Biochemist: The target is the Smr domain of the endonuclease MutS2 from Helicobacter pylori, and the binder is a nanobody.

Target sequence: LDLRGQRSEEALDLLDAFLNDALLGGFEEVLICHGKGSGILEKFVKEFLKNHPKVVSFSDAPINLGGSGVKIVKL

Starting nanobody: QVQLQESGGGLVQAGGSLRLSCTTSGFTLSGYNLSWFRQAPGEEREFVGAIYDDGSGIYYADSVKGRFTISRDNAKNTFYLQMNSLKTEDTAVYYCAALDLRAYSIEQGLYWGQGTQVTVSS

Predicted starting complex, target first:
């Protein structure tokens, strides 16, 4: 999921819908791109993931996959 | 339908230079993180470098920093690896890769080229 260019509120709505779709599809791991910019979108994404009841864990992607601009989310 | 094809490999003497190209079809480069890997005989595939879609970062493995340069030309759907000051240990098959940032997962969004041989002779 690519959230870059979205406002924070709209990005979190997209993220919620995406995670619901991924859970229904049986995905165990998903990619969330938020970019590196000012860090505002990253902060909101991290707080959403931290508080999400179905998220097992999340981490920055390896450098070859986007680094700190991309989260790998375990469901 | 997404395809990547490397070109520009060959034989070069140590200290020389070579430029690899990865031409893509079935997609535009926008929305993808692009990377180069290499694999020497009997070894695991090794990360060489990456260029992110938003221009926020270009990253290199320590073994190639200062010698290799990654660039992209979105109008030509092509990205490049400029290799300078080549050493015999740079001998490998070089692969380009593209990760779709809109995909659900790495497995569904990661595409590989077929590889191009680079041989550096002493």
């Amino acid at each position: 999921l690519d959230l870059r260019g979205q406002r924070s509120e709209e990005a979190l709505d997209l993220l919620d819908a995406f995670l619901n779709d991924a859970l229904l599809g049986g995905f165990e791991e998903v990619l969330i791109c938020h970019g590196k910019g000012s860090g505002i979108l990253e902060k909101f994404v991290k707080e959403f993931l931290k508080n999400h009841p179905k998220v097992v864990s999340f981490s920055d992607a390896p450098i070859n996959l986007g680094g700190s601009g991309v989260k790998i989310v375990k469901l | 339908q997404v395809q990547l094809q490397e070109s520009g490999g060959g034989l070069v003497q140590a200290g020389g230079s070579l430029r690899l190209s990865c031409t893509t079809s079935g997609f535009t480069l926008s929305g993808y993180n692009l990377s180069w890997f290499r694999q020497a005989p009997g070894e695991e595939r090794e990360f060489v470098g990456a260029i992110y879609d938003d221009g926020s970062g270009i990253y290199y493995a320590d073994s190639v920093k200062g010698r290799f340069t990654i660039s992209r030309d979105n109008a030509k759907n092509t990205f490049y690896l400029q290799m300078n000051s080549l050493k015999t240990e740079d001998t490998a098959v070089y692969y380009c890769a593209a990760l779709d940032l809109r995909a659900y997962s790495i497995e569904q969004g990661l595409y590989w080229g077929q590889g191009t041989q680079v041989t550096v002779s002493s």

What is the site like?

Structural biologist: It combines a partly aromatic patch along a helix, hydrophobic strand residues, a glycine-rich loop and some exposed charges. Every structure and binding change we discuss is a computational prediction, not an observation. Numbering runs sequentially along each chain, without an antibody scheme.

Initially, the binder's CDR3 loop covers target Phe18, Phe27 and Leu31, CDR2 meets target Arg4 and Lys36, and the framework rests against target Ile63 and Asn64. Each trial modifies the best design so far, the incumbent, and is judged against it.

Biochemist: Tighter or looser binding after I106W in CDR3?

Structural biologist: Looser, by prediction, so the starting design stays. Binder Ile106 lies against target Leu31 and Leu65. Tryptophan may be too bulky for that space, but the variant yields no reliable structure to confirm it.

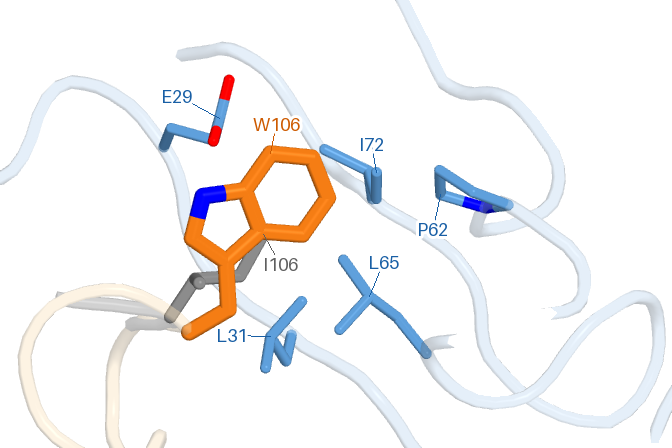
I106W near target Leu31, Leu65 and Ile72, with the old side chain gray, the new one orange and target residues blue. Throughout, dashed lines are the polar contacts of just the one model drawn; a bond that most other predictions lack is treated as absent in the text.

Biochemist: Compared with the incumbent, does Y104I in CDR3 improve binding?

Structural biologist: Yes, predicted binding improves, and the substitution is kept. Isoleucine retains the tyrosine's packing against target Phe18, Ala22 and Phe27 and its backbone hydrogen bond with Leu31, while giving up Asp21. Binder Ile106 also shifts from target Leu31 to Ile72. A compact hydrophobe seems sufficient for this patch, though the contacts don't clearly explain the gain.

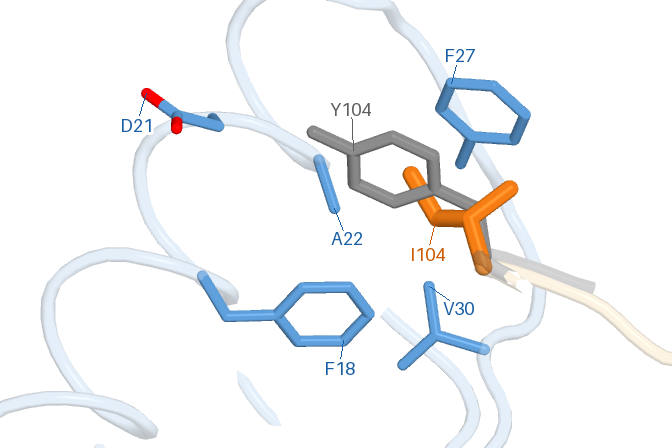
Y104I beside target Phe18, Asp21, Ala22 and Phe27.

Biochemist: With N33L in CDR1 and G57D in CDR2, would the binder lose grip?

Structural biologist: No, its modelled grip tightens, and both carry forward. Binder Asn33 only grazes target Leu65 and Gly66, whereas leucine settles against them. Binder Gly57 has no lasting contact, but aspartate forms a salt bridge with target Lys36. Nearby, binder Asp54 pairs with target Arg4, and binder Tyr52 and Tyr59 now hydrogen-bond to the target's Gly66 backbone. Nonpolar packing and charge pairing could both contribute.

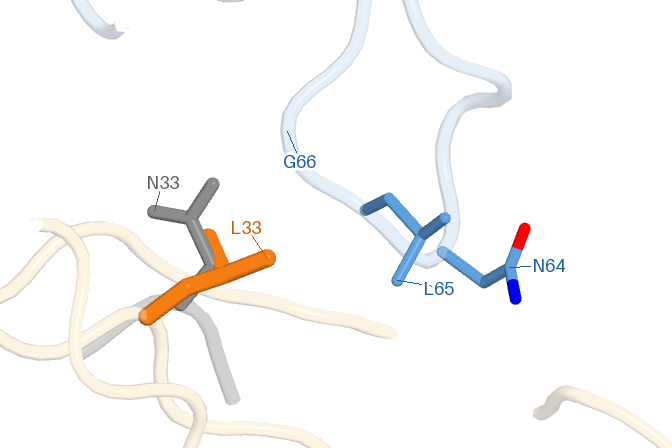
N33L beside target Asn64, Leu65 and Gly66.

Biochemist: What do R102H and Q108Y, both in CDR3, do to affinity?

Structural biologist: They lower predicted affinity sharply and are dropped. Binder Arg102 skims target Leu1 and Asp2, while histidine packs against Asp2. Binder position 108 touches target Phe27 either way. Losing a positive charge near that aspartate might matter, but the contacts don't account for so large a fall.

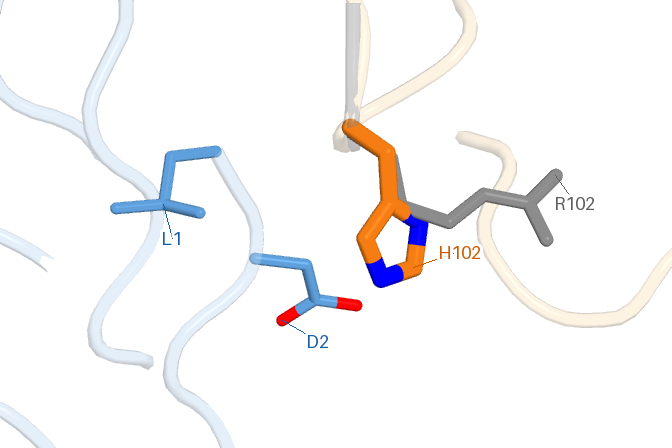
R102H near target Leu1 and Asp2.

Biochemist: Any binding benefit from L101Y with Q108F, again in CDR3?

Structural biologist: Yes, a predicted benefit, making this the incumbent. Like the leucine, binder Tyr101 contacts target Asp2 and Cys33, but it also reaches Leu31 and Val70 and hydrogen-bonds to the Leu65 backbone. Binder Phe108 simply takes over the contact with target Phe27. A ring with a polar tip plausibly suits a hydrophobic surface edged by backbone, though this trial cannot separate the two substitutions.

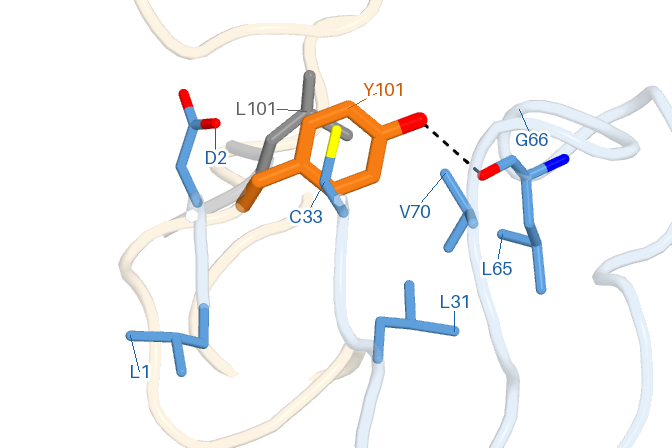
L101Y among target Asp2, Leu31, Cys33, Leu65 and Val70.

Biochemist: Tighter or looser after G31D in CDR1 with R102G in CDR3?

Structural biologist: Much looser in the prediction, so neither stays. Binder Asp31 gains a backbone hydrogen bond to target Arg4, which glycine only brushes, but binder Asp54 loses its salt bridge there. Binder Gly102 hardly meets target Asp2. Both variants lacking Arg102 fare badly, so its charge or its influence on loop shape may matter, although neither changes it alone.

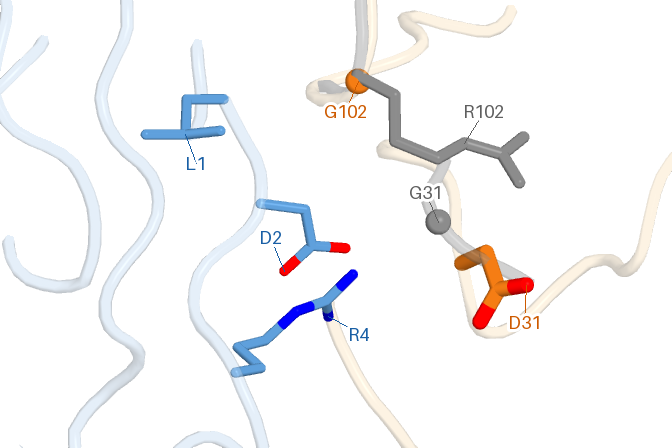
G31D and R102G near target Leu1, Asp2 and Arg4.

Biochemist: Would an L33V variant lose grip?

Structural biologist: Yes, its expected grip loosens greatly, and leucine stays. No trustworthy complex emerges. I infer that valine, shorter and branched next to the backbone, cannot reproduce leucine's fit against target Leu65 and Gly66.

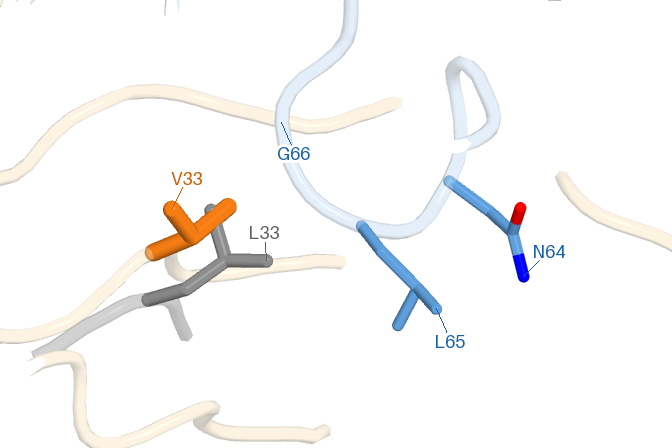
L33V beside target Asn64, Leu65 and Gly66.

Biochemist: What does A50R in CDR2, together with Y101V, do to affinity?

Structural biologist: Computed affinity falls steeply, so the incumbent stands. Binder Ala50 scarcely reaches target Ile63. Arginine hydrogen-bonds to that residue's backbone but brings positive charge close to target Lys36. Meanwhile, binder Val101 loses the tyrosine's contacts with target Leu31, Val70 and Leu65. Repulsion, lost packing or both could be responsible.

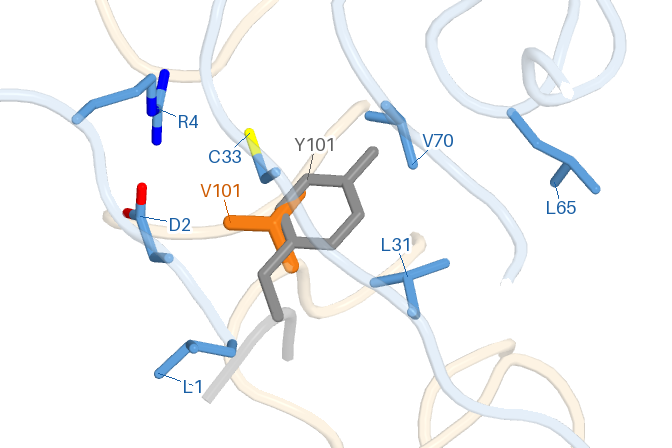
Y101V among target Leu31, Cys33, Leu65 and Val70.

Biochemist: Any benefit from Y101R alone?

Structural biologist: None. It is a large predicted liability and is discarded. The new contacts cannot be placed with confidence, but this trial does isolate binder Tyr101. Arginine is probably a poor replacement for a ring lying against nonpolar target Leu31, Cys33 and Val70.

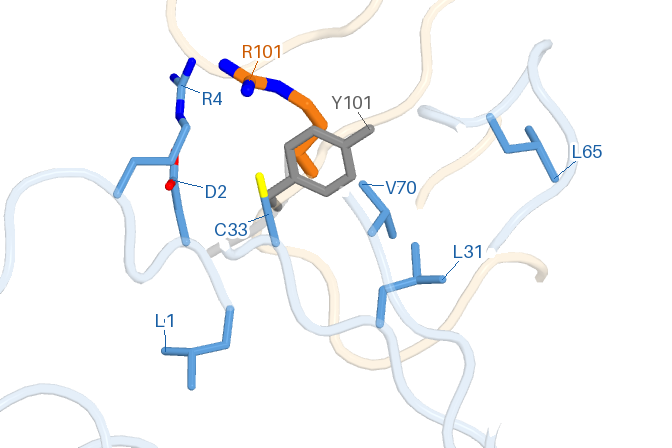
Y101R near target Asp2, Arg4, Leu31 and Val70.

Biochemist: Tighter or looser after D53E in CDR2 with Y101S?

Structural biologist: Far looser, as modelled, with no dependable structure, so both are dropped. Serine is too small to span the tyrosine's contacts, and the longer glutamate might disturb binder Asp53's salt bridge with target Arg4.

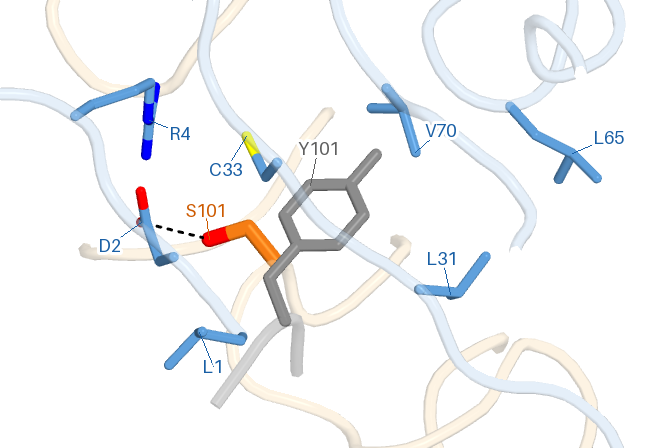
Y101S near target Leu31, Cys33, Leu65 and Val70.

Biochemist: Against the incumbent, does Y59L in CDR2 with S105W in CDR3 improve binding?

Structural biologist: No, predicted binding declines, and neither is kept. Binder Leu59 still touches target Ile63 and Gly66, but loses Gly67 and the hydrogen bond to the Gly66 backbone. Binder Trp105 meets target Phe27 as serine does, while binder Phe108 loses that contact. The missing tyrosine hydroxyl or crowding by tryptophan could explain the decline.

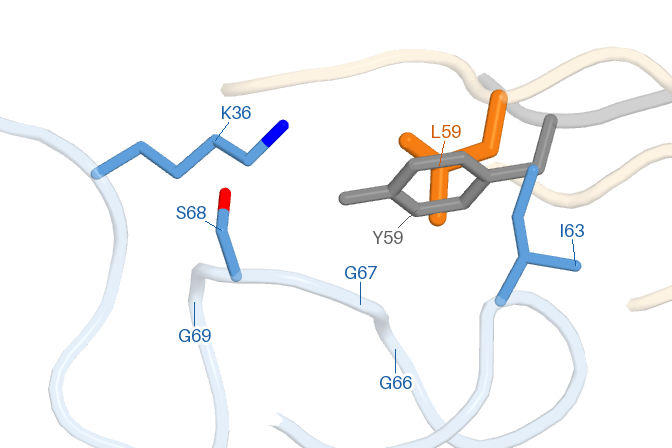
Y59L beside target Ile63, Gly66 and Gly67.

Biochemist: Would Y59S, with A103V in CDR3, cost the binder grip?

Structural biologist: Yes, its computed grip loosens severely, leaving the incumbent in place. The bound arrangement is uncertain. Serine has a hydroxyl but presumably lacks tyrosine's reach across the target's glycine-rich loop. Binder Ala103 only brushes target Leu1 and Phe18, and valine's share of the loss is unknown.

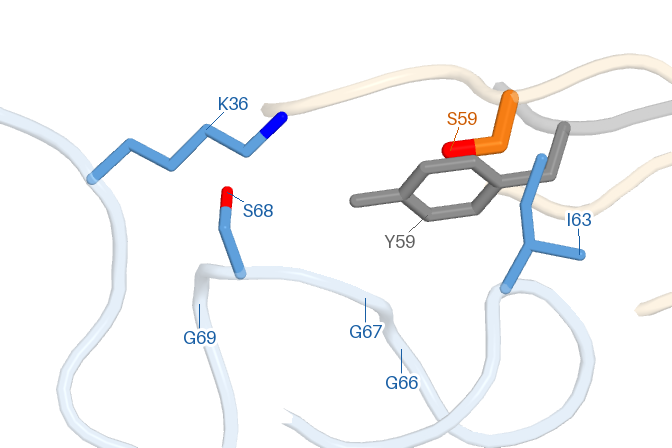
Y59S near target Lys36, Ile63, Gly66 and Gly67.

Biochemist: What do L33I and the CDR2 substitution Y52F do to affinity?

Structural biologist: They greatly lower predicted affinity and are rejected. Without a reliable structure, I can only reason from chemistry. Phenylalanine lacks the hydroxyl that binder Tyr52 can offer the target's Gly66 backbone, and isoleucine branches earlier than leucine, which could spoil the fit against target Leu65.

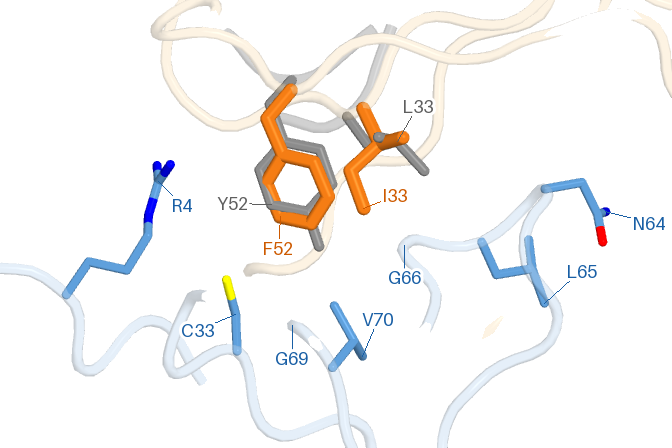
Y52F and L33I near target Leu65, Gly66 and Val70.

Biochemist: Any benefit from L110W in CDR3?

Structural biologist: Yes, a modelled benefit, and it joins the incumbent. Binder Leu110 makes no persistent contact, whereas tryptophan reaches target Leu65. Binder Ile106 trades that leucine for target Glu29 and Val30, and binder Phe108 leaves target Phe27. The large ring probably helps by extending hydrophobic coverage.

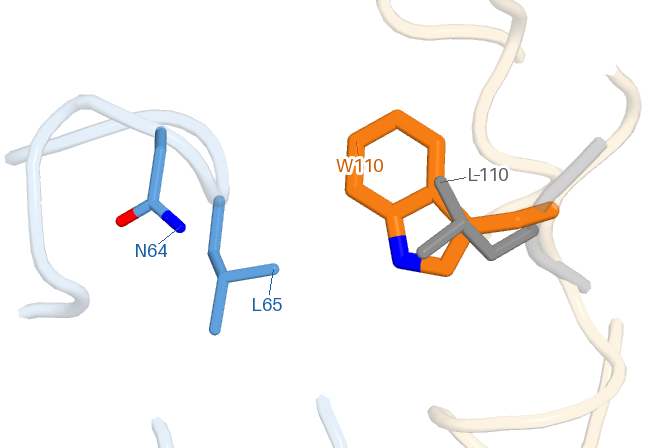
L110W beside target Asn64 and Leu65.

Biochemist: Tighter or looser after I106V?

Structural biologist: Looser, by prediction, so isoleucine remains. Valine keeps target Leu31 but loses Glu29 and Val30. Since tryptophan also does worse, in the starting design, this position appears to prefer an intermediate size.

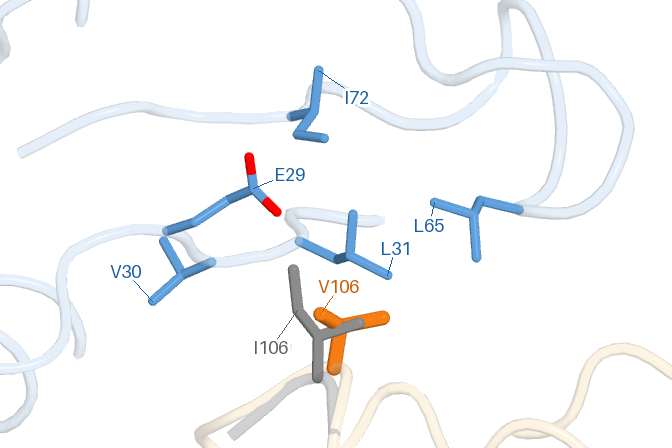
I106V beside target Glu29, Val30 and Leu31.

Biochemist: Does L99I in CDR3 improve on the incumbent's binding?

Structural biologist: No, computed binding declines sharply, and leucine stays. Binder Leu99 rests against target Leu65, while isoleucine only skims Leu31 and Leu65. Binder Ile106 also loses target Val30. Leucine and isoleucine are isomers, so shape is the likely cause.

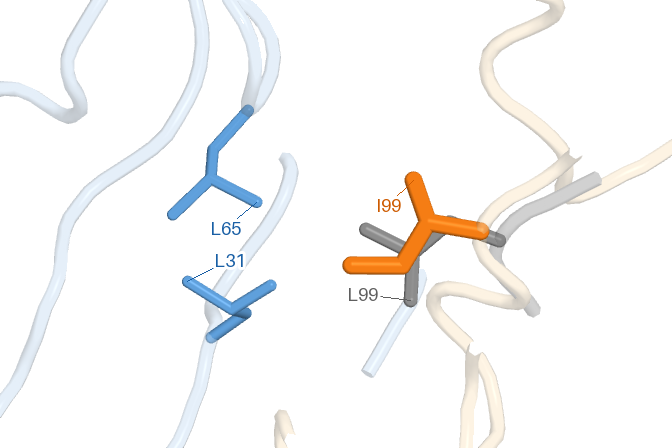
L99I near target Leu31 and Leu65.

Biochemist: Would reverting with I104Y loosen the grip?

Structural biologist: No, the predicted grip stays about the same, so isoleucine is retained. Both residues cover target Phe18, Asp21, Ala22 and Phe27, and tyrosine's added hydrogen bond to Asp21 brings no clear gain. Isoleucine's earlier advantage apparently depends on the rest of the binder.

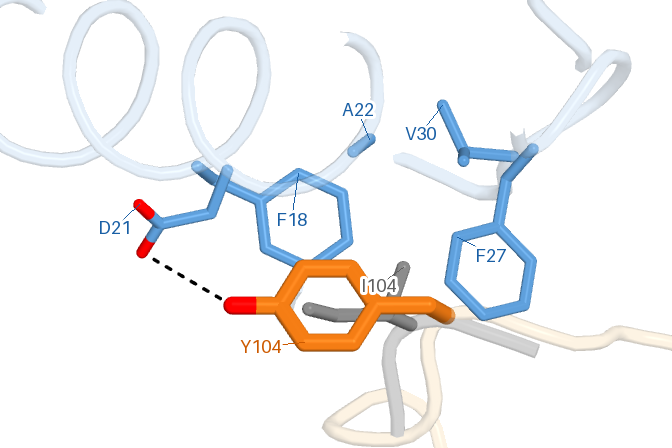
I104Y beside target Phe18, Asp21, Ala22 and Phe27.

Biochemist: What does Y32H in CDR1 do to affinity?

Structural biologist: Nothing meaningful. Expected affinity holds steady, and the incumbent stands. Binder Tyr32 merely grazes target Arg4, and histidine has no stable contact. Binder Asp53 comes near the like-charged target Asp2 without evident cost.

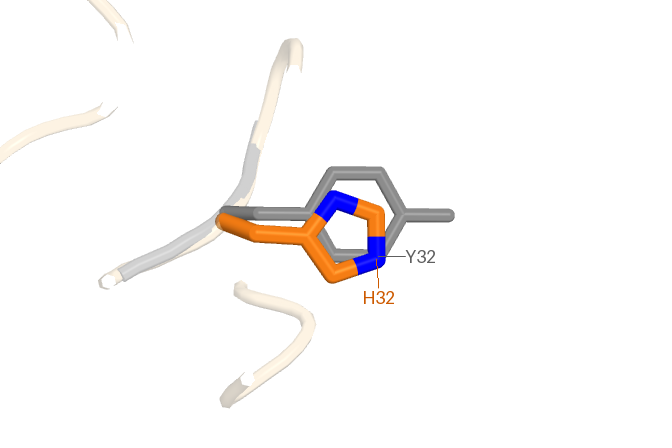
Y32H, with no target residue close enough to draw.

Biochemist: Any benefit from A103M?

Structural biologist: No predicted benefit and no harm, so alanine stays. It lightly touches target Leu1 and Phe18, and methionine only brushes Phe18, so the extra length seems to go unused.

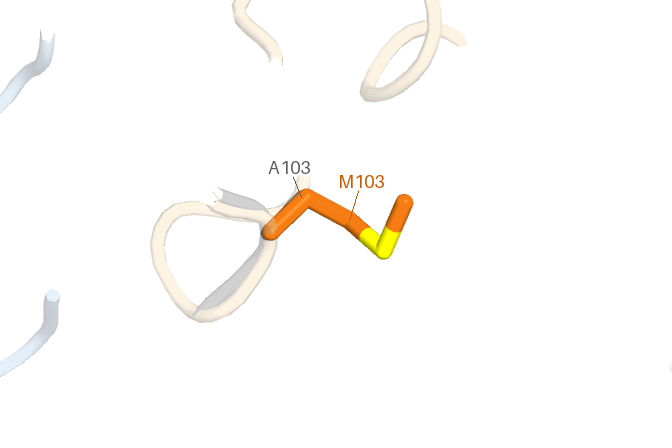
A103M, with no target residue close enough to draw.

Biochemist: Which design comes out best overall?

Structural biologist: The one carrying N33L, G57D, L101Y, Y104I, Q108F and L110W. It is predicted to bind far better than the start, and its interface is modelled with confidence.

Final sequence: QVQLQESGGGLVQAGGSLRLSCTTSGFTLSGYLLSWFRQAPGEEREFVGAIYDDGSDIYYADSVKGRFTISRDNAKNTFYLQMNSLKTEDTAVYYCAALDYRAISIEFGWYWGQGTQVTVSS

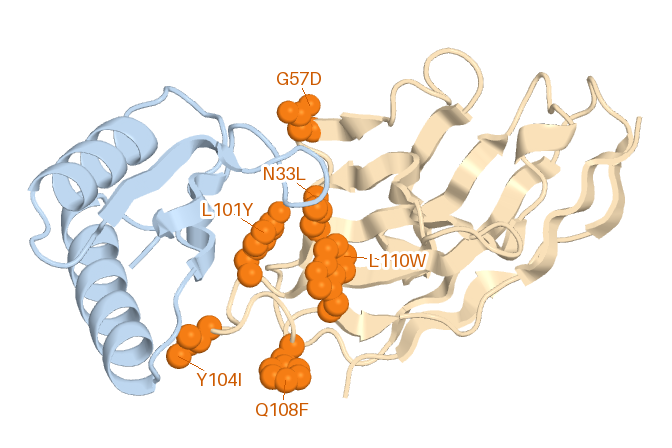
The whole final complex, with the target pale blue, the binder pale orange and side chains that differ from the start as orange spheres.

Biochemist: So what does this target want from a binder?

Structural biologist: The predictions favor closely fitted hydrophobes bordered by polar contacts. Binder Tyr101 covers target Leu31, Cys33 and Val70 while hydrogen-bonding to the Leu65 backbone. Binder Leu33, Leu99 and Trp110 gather around target Leu65, and binder Ile106 fits along target Glu29 to Leu31. The target's Phe18 and Phe27 patch accepts either isoleucine or tyrosine at binder position 104.

In CDR2, the favored design has tyrosines at 52 and 59 bonding to the target's Gly66 backbone, aspartates at 53 and 54 facing target Arg4, and another at 57 facing target Lys36.

The predictions argue against valine at binder position 33, isoleucine at 99, arginine at 101, and valine or tryptophan at 106. Paired substitutions also suggest, less certainly, avoiding small residues at 101, positive charge near target Lys36, and the loss of binder Arg102, Tyr52 or Tyr59.